The target is a thiol:disulfide interchange protein from Moraxellaceae.

Target sequence: MDFNELPFQHAIEFKQGDGSRQLAVFSDPECPYCQRLESELAKLDNVSIHVFQFPLTQLHPNADRITRKIWCSPDRAAAWRDYLIQQIEPDNSADCENPVEANIQLGQVLGVNGTPTLMLSNGKLIAGVASADEIAALLA

Starting minibinder sequence: GGFHDPLLTPKEKKFYEQEKKNFRKFAEELLRRIEAGEKSEKVKQMFDELEIMYEQLSGGPDAKLDKEDVELYKKIMKKR

Co-folded model of the target and the binder:
């Protein structure tokens, strides 16, 4: 599956700077490495970041509920970073329709074997945490 | 785990100890169902989930699964 074929309507969107470079991320809000990665992603410039929520609920029992609350928030991008960086939980019932099952299936089809996983615009998957400088080099 | 996981803080190590416990509990439940002869779609799904959990915990500079957990995983996956 090409990067441009990703179901971006199922992602949380972050446009930073002119948004000229592209990055997709499979991420679990309860995963400490994902939380570290989010702080690094926030430092990037001139990038569009597409976060596909990928909760590992069997490892992290609260991951499904937190994921759904974030998706059901009026500002998903703010809610996502508020939770991952500051542990601020959204205040809602989490009862809206969400793409979580579709995101899990997408990650399985793509070969996502854990979180976080980055997907570059050329389709390459990079597993694990990277610093903002390392990510910027990959996007160059 | 993954390509470039940093060294874990003491707080993160405690968190991953809980993940290891959750892995063991899930694996033992799957094994119990297999040994009871269950062939359900739930069991098929549990194999897939266990594989992802194993991959998540197998990487990085601080191994999170001990030898017993790795052996349990291999035993279960042979029955897939």

All structures and outcomes described here are computed predictions, and none has been checked by experiment.

The first step applies Thr9→Gln to the starting binder, which serves as the reference until a variant outranks it, and the result ranks far worse. Thr9 lies in a binder loop and has no consistent contact with the target, yet with glutamine the binder cannot be placed reliably. The contacts do not explain this sensitivity.

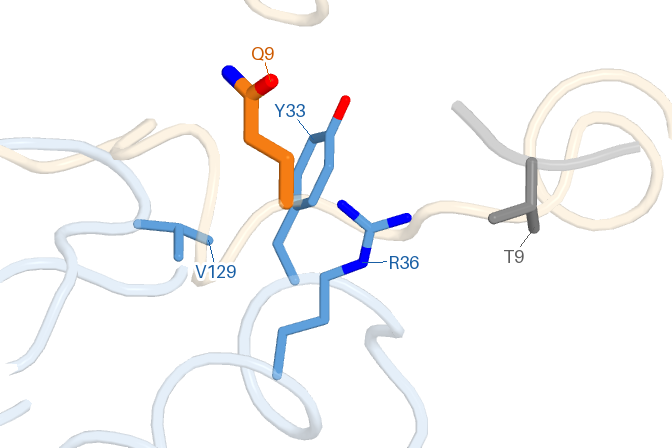
Thr9→Gln, laid onto the reference pose, with the old side chain in gray, the new one in orange and target residues Tyr33, Arg36 and Val129 in blue. The close-ups each come from a single predicted structure, whose polar contacts are dashed; the discussion ignores those that don't recur across predictions.

Phe26→Ser, in the binder's first helix, ranks lower than the reference. The phenylalanine ring rests against target Gln58, whereas the serine variant has no dependable predicted position. A small hydroxyl side chain probably cannot replace the broad surface of the ring, and Phe26 stays.

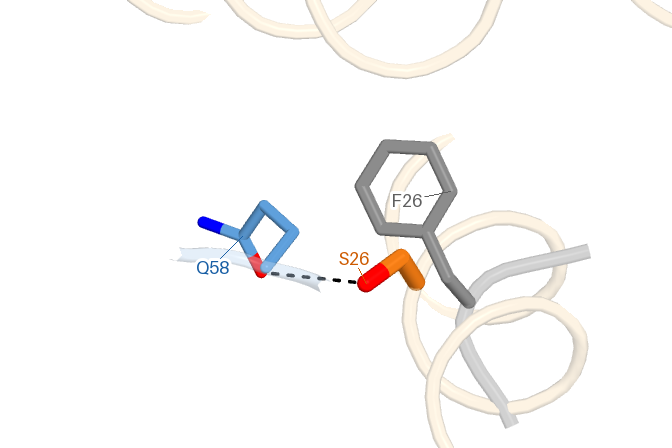
Binder edit Phe26→Ser beside target Gln58.

Glu12→Lys, in the same helix, is predicted to be severely damaging. The glutamate lies against target Pro32 and forms a salt bridge with target Arg36; with lysine, the arrangement of the complex becomes uncertain. Charge reversal is the likely cause, since it would put two positive groups where an attractive pair had been.

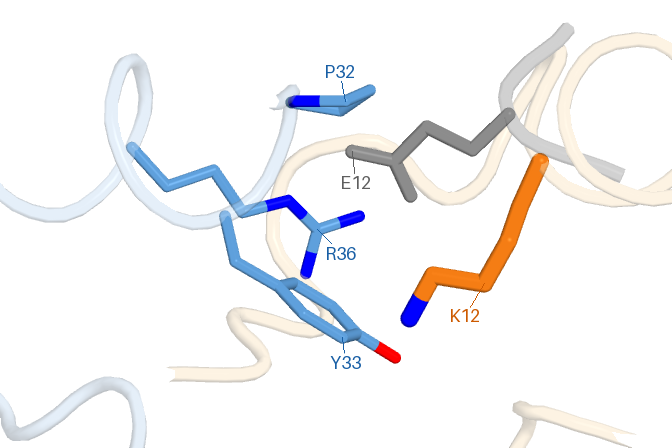
Glu12→Lys, laid onto the reference pose, with target Pro32, Tyr33 and Arg36.

With Glu19→Asn, also in the first helix, predicted affinity falls. Binder Glu19 contacts target Leu59 and His60 and hydrogen-bonds to the histidine. Asparagine is shorter and neutral, so it may lack the reach or charge for this role, although the variant's placement is too uncertain to show its contacts. The starting design remains the reference.

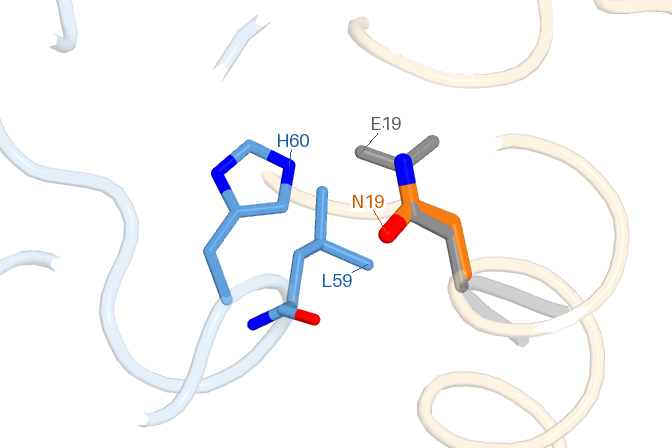
Binder edit Glu19→Asn near target Leu59 and His60.

Asp5→Phe, in the binder's N-terminal loop, ranks better. The aspartate has no lasting partner, while the new ring settles against target Tyr33, Ala127 and Gly128. Nearby, binder Phe3 gains contacts with target Leu118, Ile126 and Gly128. An aromatic group appears to suit this largely nonpolar patch, and it may steady the neighbouring stretch of loop as well. The edit is carried forward.

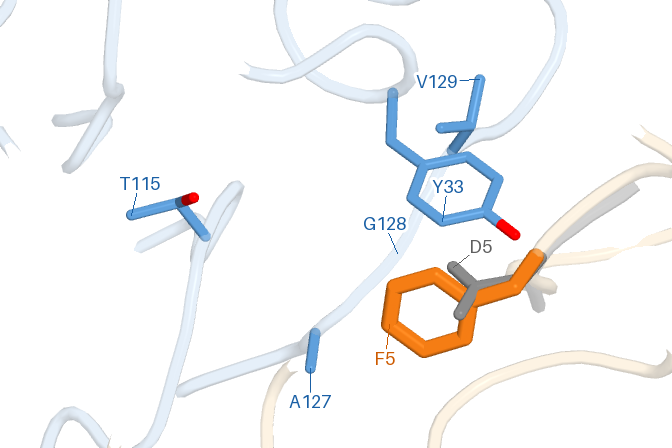
Asp5→Phe among target Tyr33, Thr115, Ala127, Gly128 and Val129.

Gly60→Ala, in the loop after the binder's second helix, is predicted to be advantageous. Glycine only grazes target Tyr33, but the added methyl group sits against it, and binder Ile52 also comes into contact with target Leu56. The benefit may come from the extra nonpolar surface, from a less flexible backbone, or from both. Ala60 joins Phe5 in the reference.

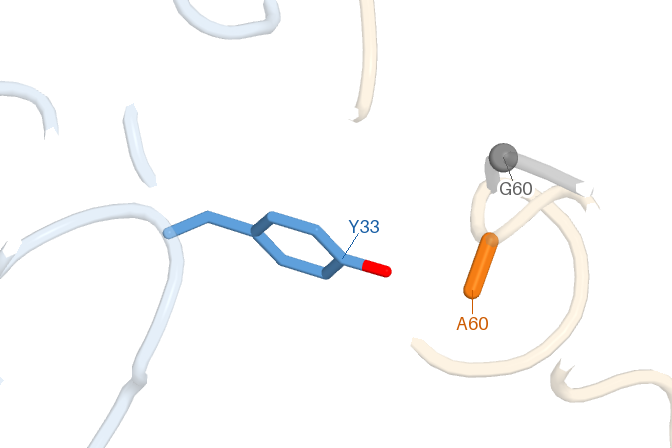
Binder edit Gly60→Ala next to target Tyr33.

The next step, Pro6→Phe, ranks far lower. In the binder's N-terminal loop, proline fits against target Tyr33, Arg36 and Val129. Phenylalanine keeps the arginine and valine contacts but loses the tyrosine. Its neighbours suffer too: binder His4 loses a hydrogen bond to the backbone of target Val129, and binder Phe5 parts from target Ala127. This suggests that the compact, rigid proline shapes the surrounding loop, and it is retained.

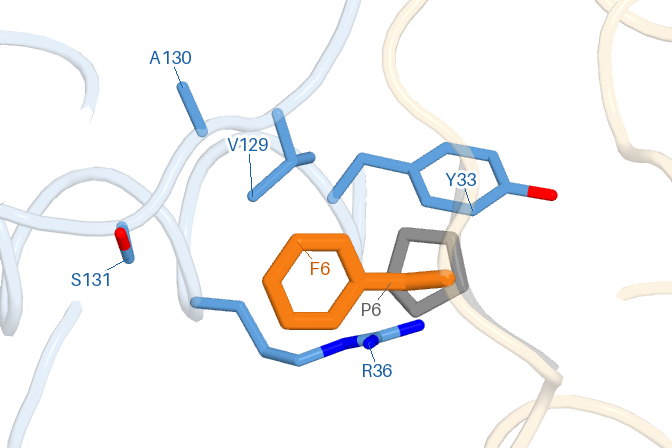
Pro6→Phe with target Tyr33, Arg36, Val129, Ala130 and Ser131.

Predicted affinity rises sharply with Glu55→Asn, in the binder's second helix. Direct contact at this position actually diminishes, as the glutamate leans on target Asn113 and the asparagine only brushes it. The new contacts belong to binder Ile52, about a helical turn away, which now reaches target Phe54, Asn113 and Gly114. A shorter, uncharged side chain may let the helix seat more closely. This variant becomes the reference.

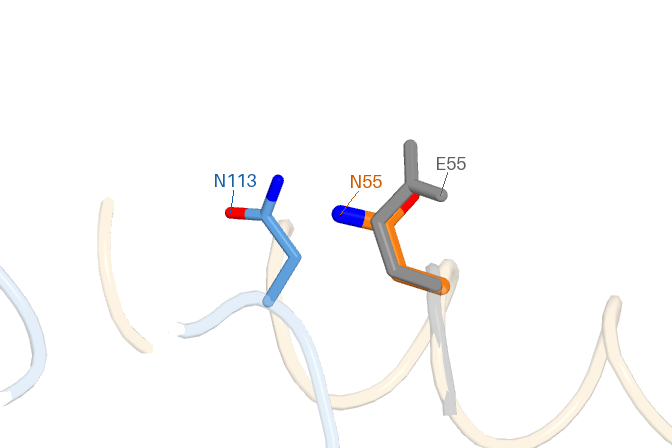
Binder edit Glu55→Asn beside target Asn113.

The Ile52→Glu variant is predicted to bind much more weakly. From the second helix, the isoleucine touches target Phe54, Leu56, Asn113 and Gly114, whereas the glutamate meets target Gln58 instead. Distant contacts shift as well. Binder Leu7 loses its backbone hydrogen bond to target Arg36, binder Phe15 leaves target Pro32, and binder Tyr16 replaces Glu19 in hydrogen-bonding to target His60. A carboxylate is plausibly too costly to bury against this patch, so that the binder repositions. Ile52 is kept.

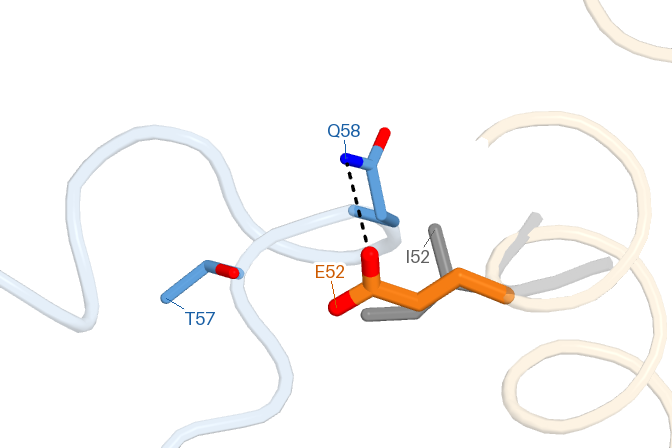
Ile52→Glu, with the reference binder laid onto the new pose, near target Thr57 and Gln58.

Glu49→Leu, in the same helix, is predicted to be tolerated, with essentially no change in rank. The glutamate skims target Gln58, and the leucine makes only glancing contact with target Gln58 and Gln108. Binder Ile52 loses touch with target Gly114, and binder Gln56 loses a hydrogen bond to target Thr115, at no evident net cost. Leucine seems to find little to cover here, and the reference is unchanged.

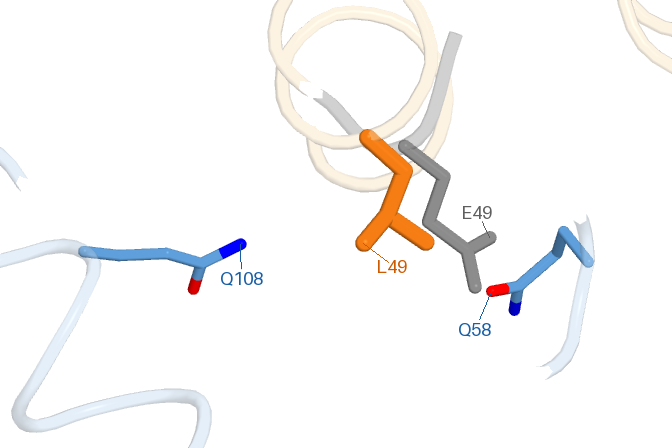
Binder edit Glu49→Leu with target Gln58 and Gln108.

At the adjacent binder position, Asp48→Ile ranks higher. The aspartate hardly reaches target Gln108, while isoleucine lies against it, and binder Gln45 gains a hydrogen bond to the same residue. Glutamine offers a hydrocarbon stem as well as a polar tip, which may explain why it accommodates both partners. The variant comes out ahead even though binder Ile52 gives up its contacts with target Phe54, Leu56 and Gly114, and the edit is carried forward.

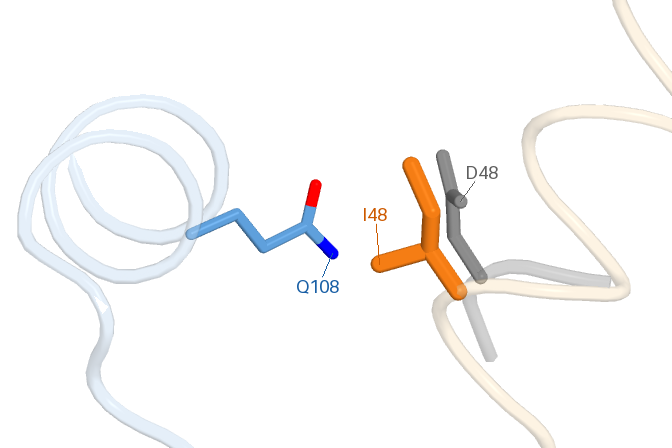
Binder edit Asp48→Ile beside target Gln108.

Gly2→His, near the binder's N-terminus, ranks about level with the reference. Either residue hydrogen-bonds to target Glu134 through its backbone, which probably explains why the side chain matters little. Binder Asn55 makes fuller contact with target Asn113, but no advantage follows and the edit is not adopted.

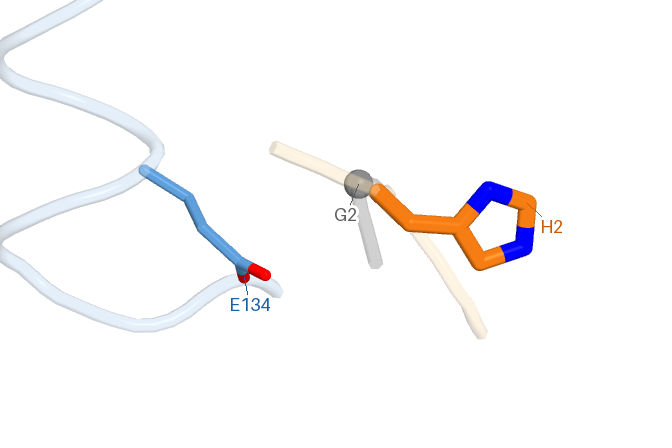
Binder edit Gly2→His next to target Glu134.

Pro6→Gly is predicted to be damaging. Of the proline's contacts with target Tyr33, Arg36 and Val129, only a faint touch on the arginine survives. The loop also loses the hydrogen bonds from binder Gly2 to target Glu134 and from binder His4 to the backbone of target Val129, along with the contact between binder Phe5 and target Ala127. A new hydrogen bond between binder Asn55 and target Asn113 does not compensate. Since both a larger and a smaller residue disturb this loop, proline's particular shape and stiffness appear to be what counts.

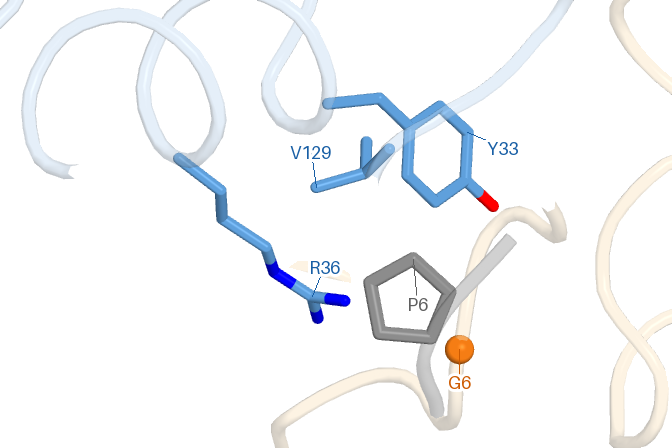
Pro6→Gly with target Tyr33, Arg36 and Val129.

With Gln56→Phe, in the binder's second helix, predicted affinity falls steeply. The glutamine nestles against target Leu56 and Leu59 while hydrogen-bonding to target Thr115, including its backbone. Phenylalanine keeps the leucine contacts and adds target Cys31 and His60, but it cannot form those hydrogen bonds. Among other shifts, binder Gln45 loses its bond to target Gln108. The added nonpolar contact seems a poor exchange for a well-placed amide, and Gln56 stays.

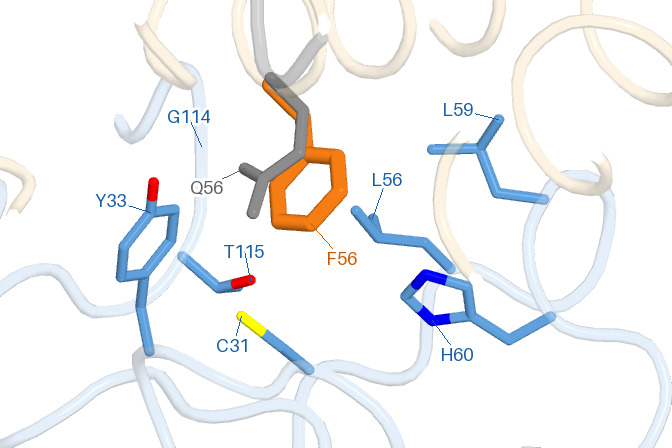
Binder edit Gln56→Phe among target residues including Cys31, Leu56, Leu59, His60 and Thr115.

Glu19→Arg, in the first helix, ranks much worse. Arginine still touches and hydrogen-bonds to target His60, but it loses the glutamate's contact with target Leu59. Binder Asn22 also loses its hydrogen bond to that leucine's backbone and its contact with target Pro61, and gains elsewhere do not make up the difference. Taken with the asparagine variant, this suggests that a hydrogen bond alone is insufficient and that glutamate's length, negative charge or both matter.

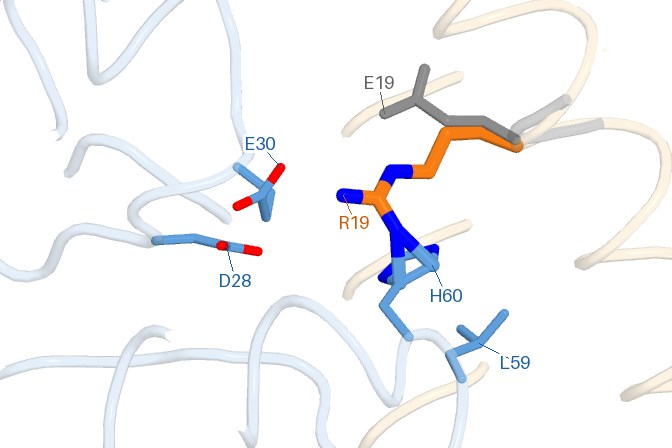
Glu19→Arg near target Asp28, Glu30, Leu59 and His60.

Ala60→Pro leaves predicted affinity about where it was. In the current reference, this binder loop alanine has only marginal contact with target Tyr33, and proline engages it more fully. Binder Pro6 gains a backbone hydrogen bond to the same tyrosine but loses contact with target Arg36. These changes may offset each other, and Ala60 is retained.

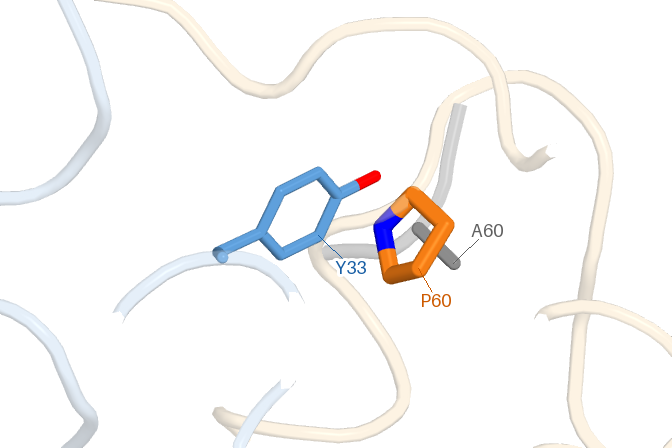
Binder edit Ala60→Pro beside target Tyr33.

The best design of the series carries Asp5→Phe/Asp48→Ile/Glu55→Asn/Gly60→Ala. It ranks far better than the starting binder, and its interface is predicted with confidence.

Final sequence: GGFHFPLLTPKEKKFYEQEKKNFRKFAEELLRRIEAGEKSEKVKQMFIELEIMYNQLSGAPDAKLDKEDVELYKKIMKKR

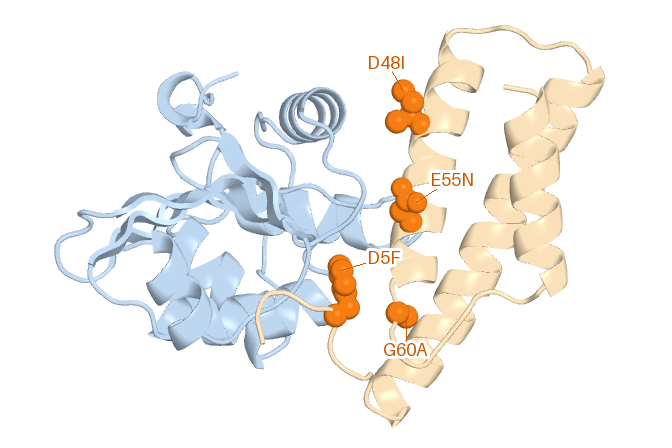
The whole final complex, with the target in pale blue, the binder in pale orange and the side chains that differ from the start as orange spheres.

Against this target, the predictions favor a binder whose N-terminal loop presents nonpolar rings on a well-defined backbone. Binder Phe3 covers the patch around target Leu118, Ile126, Ile135 and Leu138, binder Phe5 lies against target Tyr33, Ala127 and Gly128, and binder Pro6 outranks both a bulky and a flexible replacement. In the first helix, the preferred residues are glutamate at position 12 for target Arg36, glutamate at 19 for target Leu59 and His60, and phenylalanine at 26 for target Gln58.

In the second helix, the predictions favor isoleucine at positions 48 and 52, a short neutral amide at 55, and glutamine at 56 to hydrogen-bond with target Thr115. Alanine or proline suits binder position 60, near target Tyr33, while positions 2 and 49 accept the replacements tried without benefit. The changes to avoid are positive charge at binder positions 12 and 19, shorter polar residues at 19 and 26, a carboxylate at 52, a ring in place of the amide at 56, and glutamine in place of Thr9, which is predicted to matter despite having no steady contact with the target.